# Designing a minibinder against an Agrococcus DinB-like protein

The target is a DinB-like domain-containing protein from Agrococcus.

Target sequence: METKERLIAAIALFDAEVQDAADNIGLQSACSEWTIGELIRHVVHVQRELTLRLLAGQEPGRMQGMIDVNDYAAVQEWDAVRDELRAALESADADQITNRFTLPALDMTLHAWDVRGGLVHVGLTEPLEFDSRTLTWLEAFKKHAPEELIRKPAMFAAEVPAADDASPTARYMAWAGRPQPFASVE

Starting binder: MKKNLFSKGGILGPESKEQWDVLEALEDLILKKISLDGKGEMNEESKKKIKEMADEVKAKIEALE

Predicted structure:
């Protein structure tokens, strides 16, 4: 699976979780700092300031922040940026999709888990389980990520313990600093 | 909303070009290692290149502090 396919899959995964969470946008996500609505607003901001700029042959903008809308408008803004991304990717030549698109794909993939995590915390659904192609890619990234360098720039929070019986997805997310049990009860 | 995206839980949150340059350099390092390992090309020249890239990432991080 190449970077374009990873990005398309990430967009589809994040979209599915956004739509499933739309009636519960005010819940805390698995990112302790953000509600689901705030997380969506951040992802829209990143896609506009990074992915869409790269697809237009431009340098990245400023990625800190989130779009300035109320949380319920966040889903509408995600729908818009999703459609823009899909249209741009359909017309993009293979040469336009460089390695610089890896972080946007990673961001949406892991944040899809964070969106679902808000619903899991209140018992509305089960944790997201990444498919095998996604997990294979994430594990390759982890295998080659130097621990001392990924935690310092805060790409990932400090690793937390995984339960002994954690699924492969839950174990990966614990490595990425997200405690699975914060959202689950026995 | 006004929180620094380098805080716990964030993945992409650089505030400046210098912070973004760190993330890009780290991305390049990780992807280069994945490519070389996948091709079975982790020879002495490749390992030297990887070390140079890792040293550059570390220097960029230290410059932020």
């Amino acid at each position: 699976m190449e970077t374009k396919e990873r990005l398309i899959a990430a967009i589809a995964l994040f979209d599915a979780e956004v739509q499933d969470a739309a009636d519960n946008i005010g819940l805390q996500s698995a990112c302790s700092e953000w509600t689901i609505g705030e997380l969506i607003r951040h992802v829209v901001h990143v896609q506009r300031e990074l992915t869409l700029r790269l697809l237009a042959g431009q340098e990245p903008g400023r990625m800190q922040g989130m779009i300035d809308v109320n949380d319920y408008a966040a889903v509408q803004e995600w729908d818009a940026v999703r459609d823009e991304l899909r249209a741009a990717l359909e017309s993009a030549d293979a040469d336009q999709i460089t390695n610089r698109f890896t972080l946007p794909a990673l961001d949406m993939t892991l944040h899809a888990w964070d969106v679902r995590g808000g619903l899991v915390h209140v018992g509305l659904t089960e944790p997201l389980e990444f498919d095998s192609r996604t997990l294979t890619w994430l594990e390759a990234f982890k295998k080659h990520a130097p621990e001392e360098l990924i935690r310092k720039p805060a790409m990932f929070a400090a690793e937390v313990p995984a339960a002994d019986d954690a699924s492969p997805t839950a174990r990966y997310m614990a490595w990425a600093g997200r405690p699975q049990p914060f959202a689950s009860v026995e | 909303m006004k929180k620094n995206l380098f805080s716990k839980g964030g993945i992409l949150g650089p505030e400046s070009k210098e912070q973004w340059d760190v993330l890009e350099a780290l991305e390049d390092l990780i992807l280069k290692k994945i490519s070389l390992d996948g091709k079975g090309e982790m020879n002495e020249e490749s390992k030297k290149k990887i070390k140079e890239m890792a040293d550059e990432v570390k220097a960029k991080i230290e410059a932020l502090e």

Nothing here is measured: all structures and effects on binding are computed predictions.

## 1. Ser7Tyr

Problem: What does the binder substitution Ser7Tyr do to predicted binding, with the starting design as the reference?

Solution: Predicted binding is unaltered, so the reference stays. Ser7, in the binder's N-terminal loop, hydrogen-bonds to target Glu33. The pose shifts, and tyrosine only grazes target Ala154 and Met155, which suggests that the hydrogen bond is dispensable.

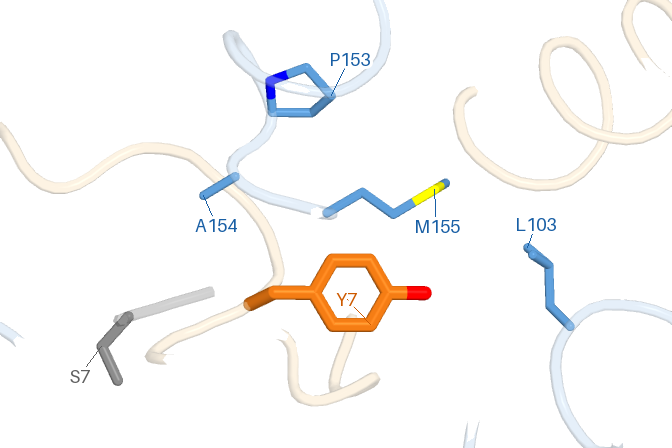
Ser7Tyr near target Ala154 and Met155, with the old binder overlaid on the new pose; the old side chain is gray, the new one orange and target residues blue. In every panel, a dashed line is a polar contact in that particular model; the text goes by what most predictions agree on, which may be fewer bonds.

## 2. Ser7Ala

Problem: Which is predicted to bind more strongly, Ser7Ala or the reference?

Solution: Neither; they look equivalent, and the reference stands. Alanine also leaves target Glu33 to brush Ala154 and Met155, while binder Glu15 loses target Gln64 in the shifted pose. Size appears to matter little here.

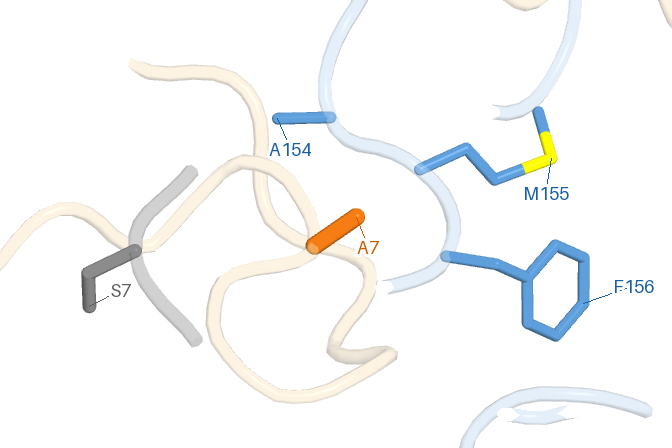
Ser7Ala near target Ala154, Met155 and Phe156, with the old binder overlaid on the new pose.

## 3. Leu26Gly and Ile61Val

Problem: If we swap in Leu26Gly and Ile61Val, does the binder hold on any differently?

Solution: Yes, it is predicted to lose hold, and we keep the reference. Leu26, in the binder's first helix, packs against target Leu149, Ile150 and Met155; glycine merely skims Leu149. In the second helix, Val61 keeps target Lys152 but trades Leu149 and Pro153 for Glu148, and the pose moves. Uncovering this hydrophobic patch probably hurts, though neither substitution can be blamed alone.

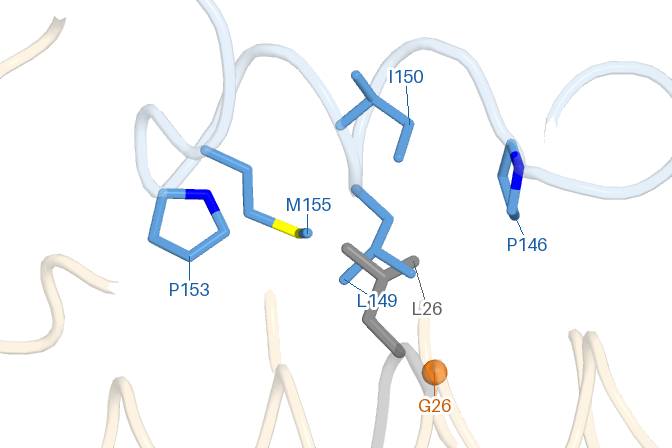
Leu26Gly among target Pro146, Leu149, Ile150, Pro153 and Met155.

## 4. Lys3Glu and Ala54Asp

Problem: Before we order Lys3Glu with Ala54Asp, should we expect binding to suffer?

Solution: No, the prediction is essentially neutral, and the reference remains. The binder's loop residue Lys3 hardly reaches target Glu33, and glutamate finds no lasting partner. In the second helix, Ala54 grazes target Leu149, while aspartate grazes Leu149 and Pro146. Both positions seem too peripheral for charge to matter.

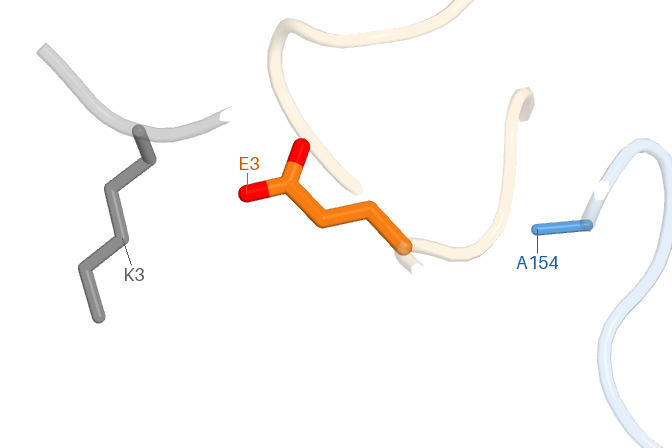
Lys3Glu with target Ala154, the old binder overlaid on the new pose.

## 5. Ile11Val and Ile30Pro

Problem: Is Ile11Val with Ile30Pro a gain, a loss or neutral?

Solution: A large predicted loss, so the candidate is dropped. Binder Ile11 packs from the loop against target Leu110, His111 and Arg178, and Ile30 from the first helix against Phe141, His144, Ala145 and Pro146. The candidate cannot be placed reliably, leaving no new contacts to interpret. Proline lacks the backbone NH a helix needs and is the likelier culprit, but valine may contribute.

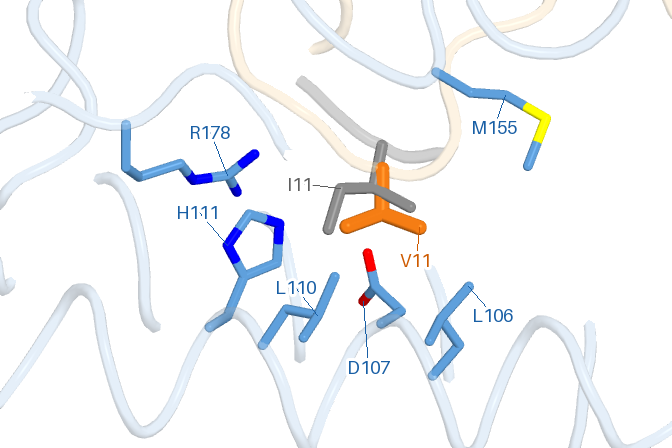
Ile11Val with target Leu110, His111 and Arg178.

## 6. Leu31Ile and Ile34Gly

Problem: True or false: Leu31Ile with Ile34Gly changes binding very little.

Solution: False; predicted binding deteriorates, and the reference stays. Both lie in the binder's first helix, and the pose shifts. Ile31 keeps target Asn99 but loses Thr102. Ile34 rests on target Ala140 and His144, whereas glycine scarcely reaches His144. Thinner packing and glycine's poor helix propensity are plausible causes.

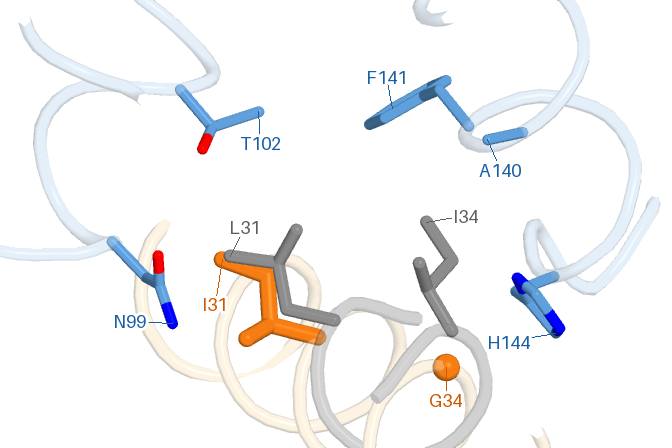
Leu31Ile and Ile34Gly beside target Asn99, Thr102, Ala140 and His144.

## 7. Gly10Asn and Glu15Asp

Problem: How would you summarise the effect of Gly10Asn with Glu15Asp?

Solution: Enhanced predicted binding; this candidate becomes the reference. In the binder's loop, Gly10 only brushes target Ala154 and Met155. In a shifted pose, Asn10 packs against target Cys31 and Trp34 and hydrogen-bonds through its backbone to His111. Asp15 retains glutamate's contact with target Gln64 and adds a salt bridge to Arg62. Either substitution may help anchor the loop.

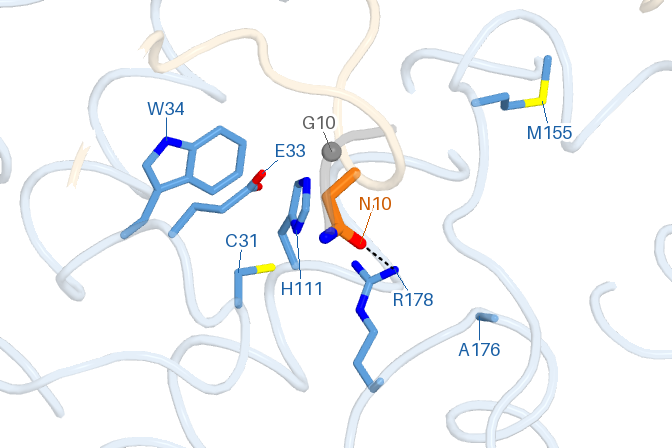
Gly10Asn near target Cys31, Trp34 and His111.

## 8. Glu24Phe

Problem: How does Glu24Phe rank against the reference?

Solution: The candidate is predicted to bind more strongly and takes over as reference. Glu24, in the binder's first helix, forms a salt bridge with target Arg100. Phenylalanine still lies against Arg100 and also reaches Leu50 and Pro60, nonpolar surfaces that suit an aromatic ring. Binder Glu27 and Asp28 now pair with Arg100, which may offset the lost bridge.

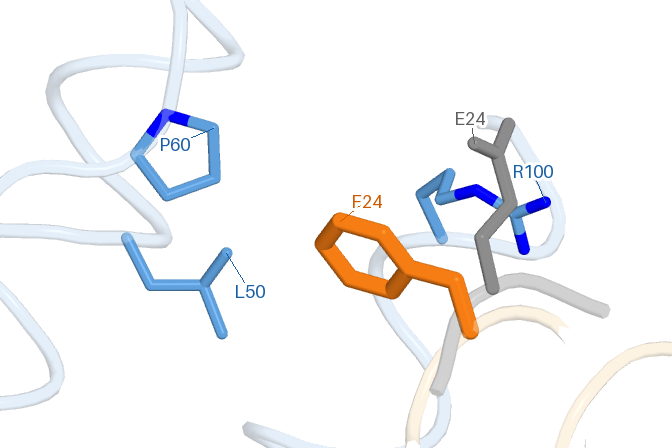
Glu24Phe against target Leu50, Pro60 and Arg100.

## 9. Asp28Glu

Problem: Does swapping in Asp28Glu change the binder's grip?

Solution: Not really; the prediction is much as before, so the reference stands. The longer side chain, on the first helix, exchanges a salt bridge with target Arg100 for a hydrogen bond and packing with Asn99. Binder Glu27 loses its bridge too, so pairing with Arg100 seems optional.

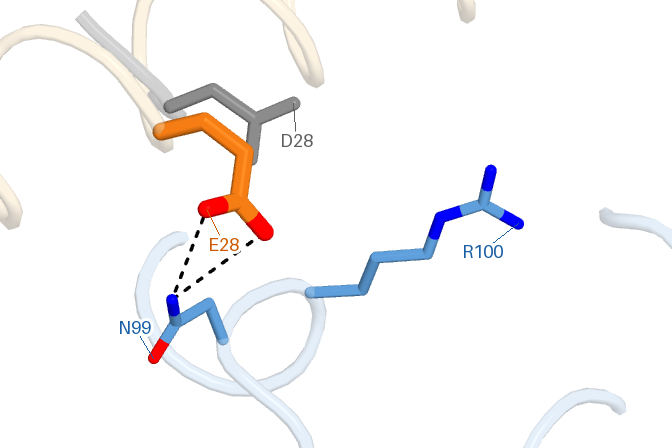
Asp28Glu beside target Asn99 and Arg100.

## 10. Lys8Glu and Glu27Ile

Problem: Before Lys8Glu with Glu27Ile goes on the order sheet, does it hurt binding?

Solution: No, it is predicted to help, and this is our new reference. Glu27, in the binder's first helix, bridges to target Arg100 and hydrogen-bonds to the backbone of Thr102 and Leu103. Isoleucine gives up those bonds but keeps the packing on Thr102 and Leu103, adding Asn99, Phe141 and Met155. This largely hydrophobic site plausibly prefers an uncharged occupant.

In the loop, Lys8 barely meets target Ser32 and Glu33, whereas Glu8 packs against Cys31 and hydrogen-bonds to Ser32. The pose also moves, so the credit cannot be divided.

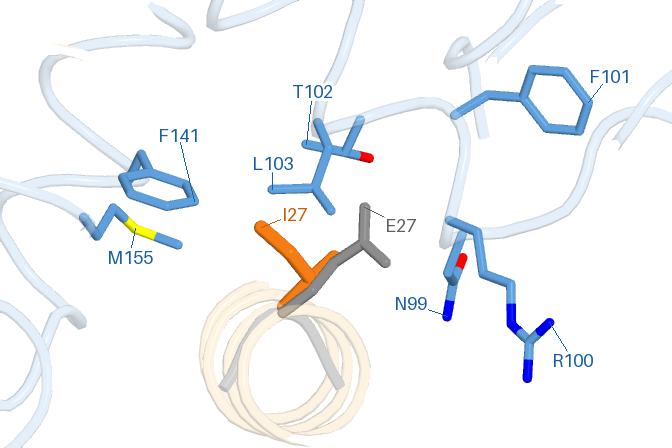
Glu27Ile among target Asn99, Thr102, Leu103, Phe141 and Met155.

## 11. Gly13Gln and Val57Thr

Problem: Would you label Gly13Gln with Val57Thr as gain, loss or neutral?

Solution: A predicted gain, carried forward as the reference. The binder's loop residue Gly13 grazes target Met63, and glutamine only lightly touches Trp34, His42, Met63 and Gly65. Thr57, in the second helix, rests on target Leu149 as valine does. These contacts explain little. The shifted pose may matter more, since binder Asn10 now hydrogen-bonds to the backbone of target Ala157 and Gly177 and packs against Arg178.

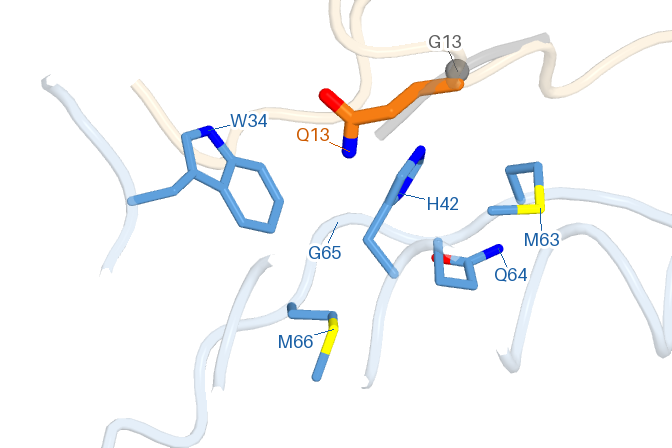
Gly13Gln near target Trp34, His42, Met63 and Gly65.

## 12. Asn4Gln and Asn10Phe

Problem: True or false: Asn4Gln with Asn10Phe leaves binding nearly unchanged.

Solution: True, as predicted, and the reference is retained. Binder position 4 has no stable target contact either way. Phe10 replaces asparagine's hydrogen bonds with packing against target Leu106, Asp107, Met155 and Phe156. Nonpolar contact may compensate for polar bonds at this loop position.

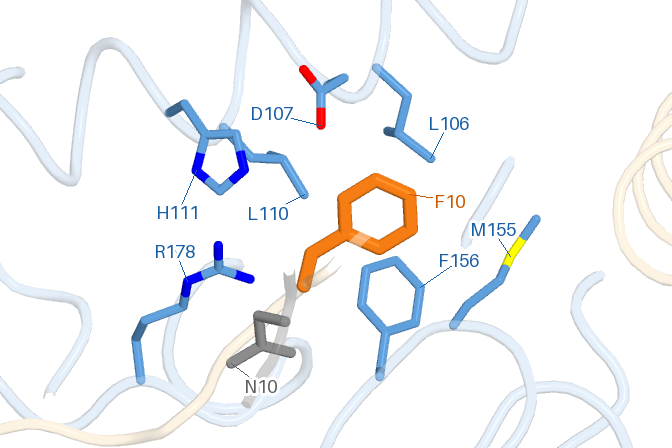
Asn10Phe among target Leu106, Asp107, Met155 and Phe156.

## 13. Phe24Ala and Lys33Arg

Problem: What is the consequence for binding of Phe24Ala with Lys33Arg?

Solution: Reduced predicted binding, so the reference stays. On the binder's first helix, Phe24 covers target Leu50, Pro60, Arg100 and Leu103, while alanine reaches only Arg100. Arg33 preserves lysine's packing and hydrogen bond with target His144. Losing the ring is the likelier cause, consistent with the gain from Glu24Phe alone.

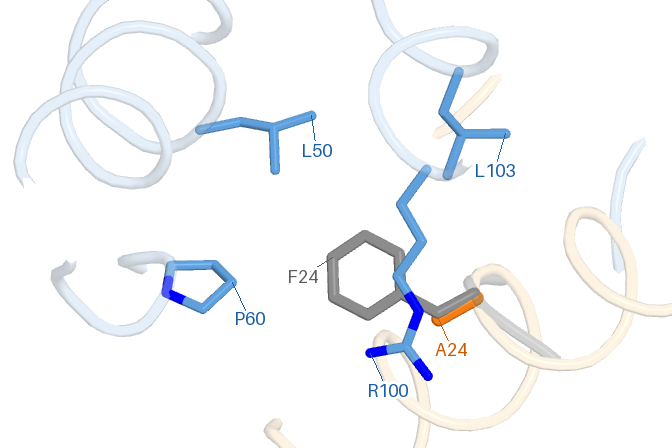
Phe24Ala facing target Leu50, Pro60, Arg100 and Leu103.

## 14. Lys2His and Leu23Met

Problem: Which should bind more strongly, the reference or Lys2His with Leu23Met?

Solution: Neither; they are predicted to be about equal, and we keep the reference. Near the binder's N-terminus, His2 loses lysine's salt bridge to target Glu38. In the first helix, Met23 keeps leucine's contacts with target Leu103 and Met155, though not Ala154. The bridge seems expendable, and either hydrophobic side chain appears to fit.

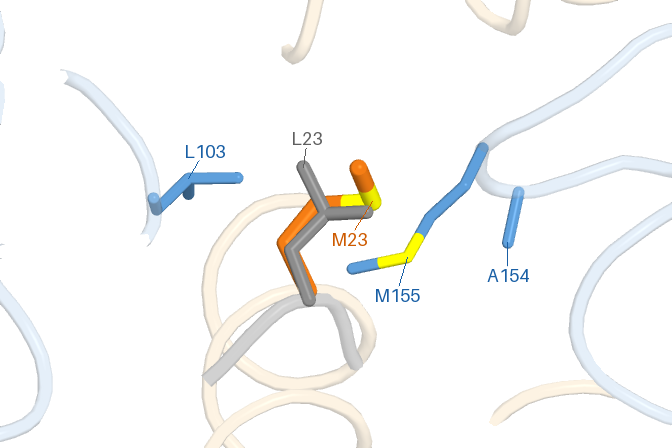
Leu23Met beside target Leu103, Ala154 and Met155.

## 15. Asn10Glu and Leu26Phe

Problem: With Asn10Glu and Leu26Phe swapped in, does the binder hold the target differently?

Solution: Yes, its predicted hold weakens, and the candidate is set aside. Binder Glu10 keeps the hydrogen bond to target Ala157 and packs against Met155 and Phe156, but loses Gly177 and Arg178. Phe26 adds target Pro146 and Ile150 to leucine's Leu149 and Met155. Elsewhere, binder Leu12 loses its backbone hydrogen bond to target His42, and binder Ile27 loses target Met155. Either a charge beside nonpolar residues or crowding by the ring could be responsible.

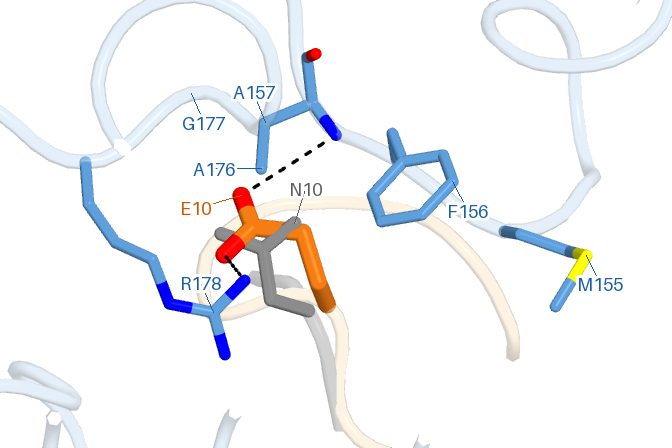
Asn10Glu near target Met155, Phe156, Ala157, Gly177 and Arg178.

## What the target wants from a binder

The best design is candidate 11, which carries Lys8Glu, Gly10Asn, Gly13Gln, Glu15Asp, Glu24Phe, Glu27Ile and Val57Thr. It is predicted to bind far better than the start, with a confidently modelled interface.

Final binder: MKKNLFSEGNILQPDSKEQWDVLFALIDLILKKISLDGKGEMNEESKKKIKEMADETKAKIEALE

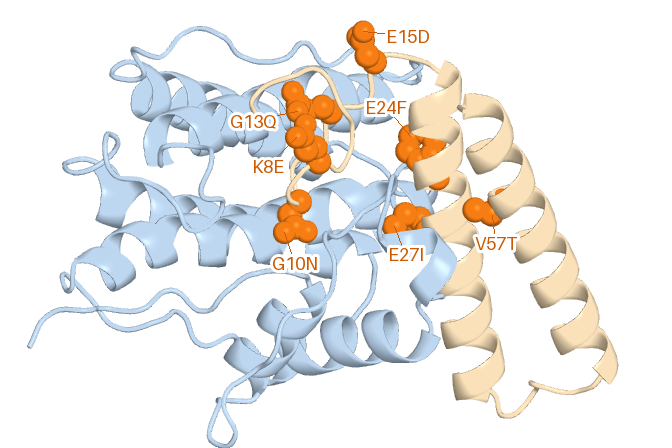
The final complex, with the target pale blue, the binder pale orange and side chains that differ from the start as orange spheres.

The predictions favor a broad hydrophobic face on the binder's first helix. The clearest preference is an aromatic ring at position 24, which joins Trp20 over target Leu50 and Pro60. Aliphatic side chains at 23, 26, 27, 30, 31 and 34 cover target Leu103, Met155, Leu149, Phe141 and their neighbors, and binder Ile61 adds support from the second helix. Binder Lys33 and Asp37 supply polar contacts at target His144 and Lys143.

In the binder's loop, Ile11, Leu12 and Pro14, hydrophobic residues, lie against target Trp34, His42 and Met63. Position 10 accepts asparagine or phenylalanine, while 2, 3, 4 and 7 look permissive. Binder Glu8 ends up near the like charge of target Glu33, so its value is uncertain.

The predictions argue against glycine or proline in the helical face, shrinking Phe24, and combining Glu10 with Phe26, although each warning rests on paired substitutions. Overall, they favor covering the target's nonpolar surface over preserving any particular salt bridge.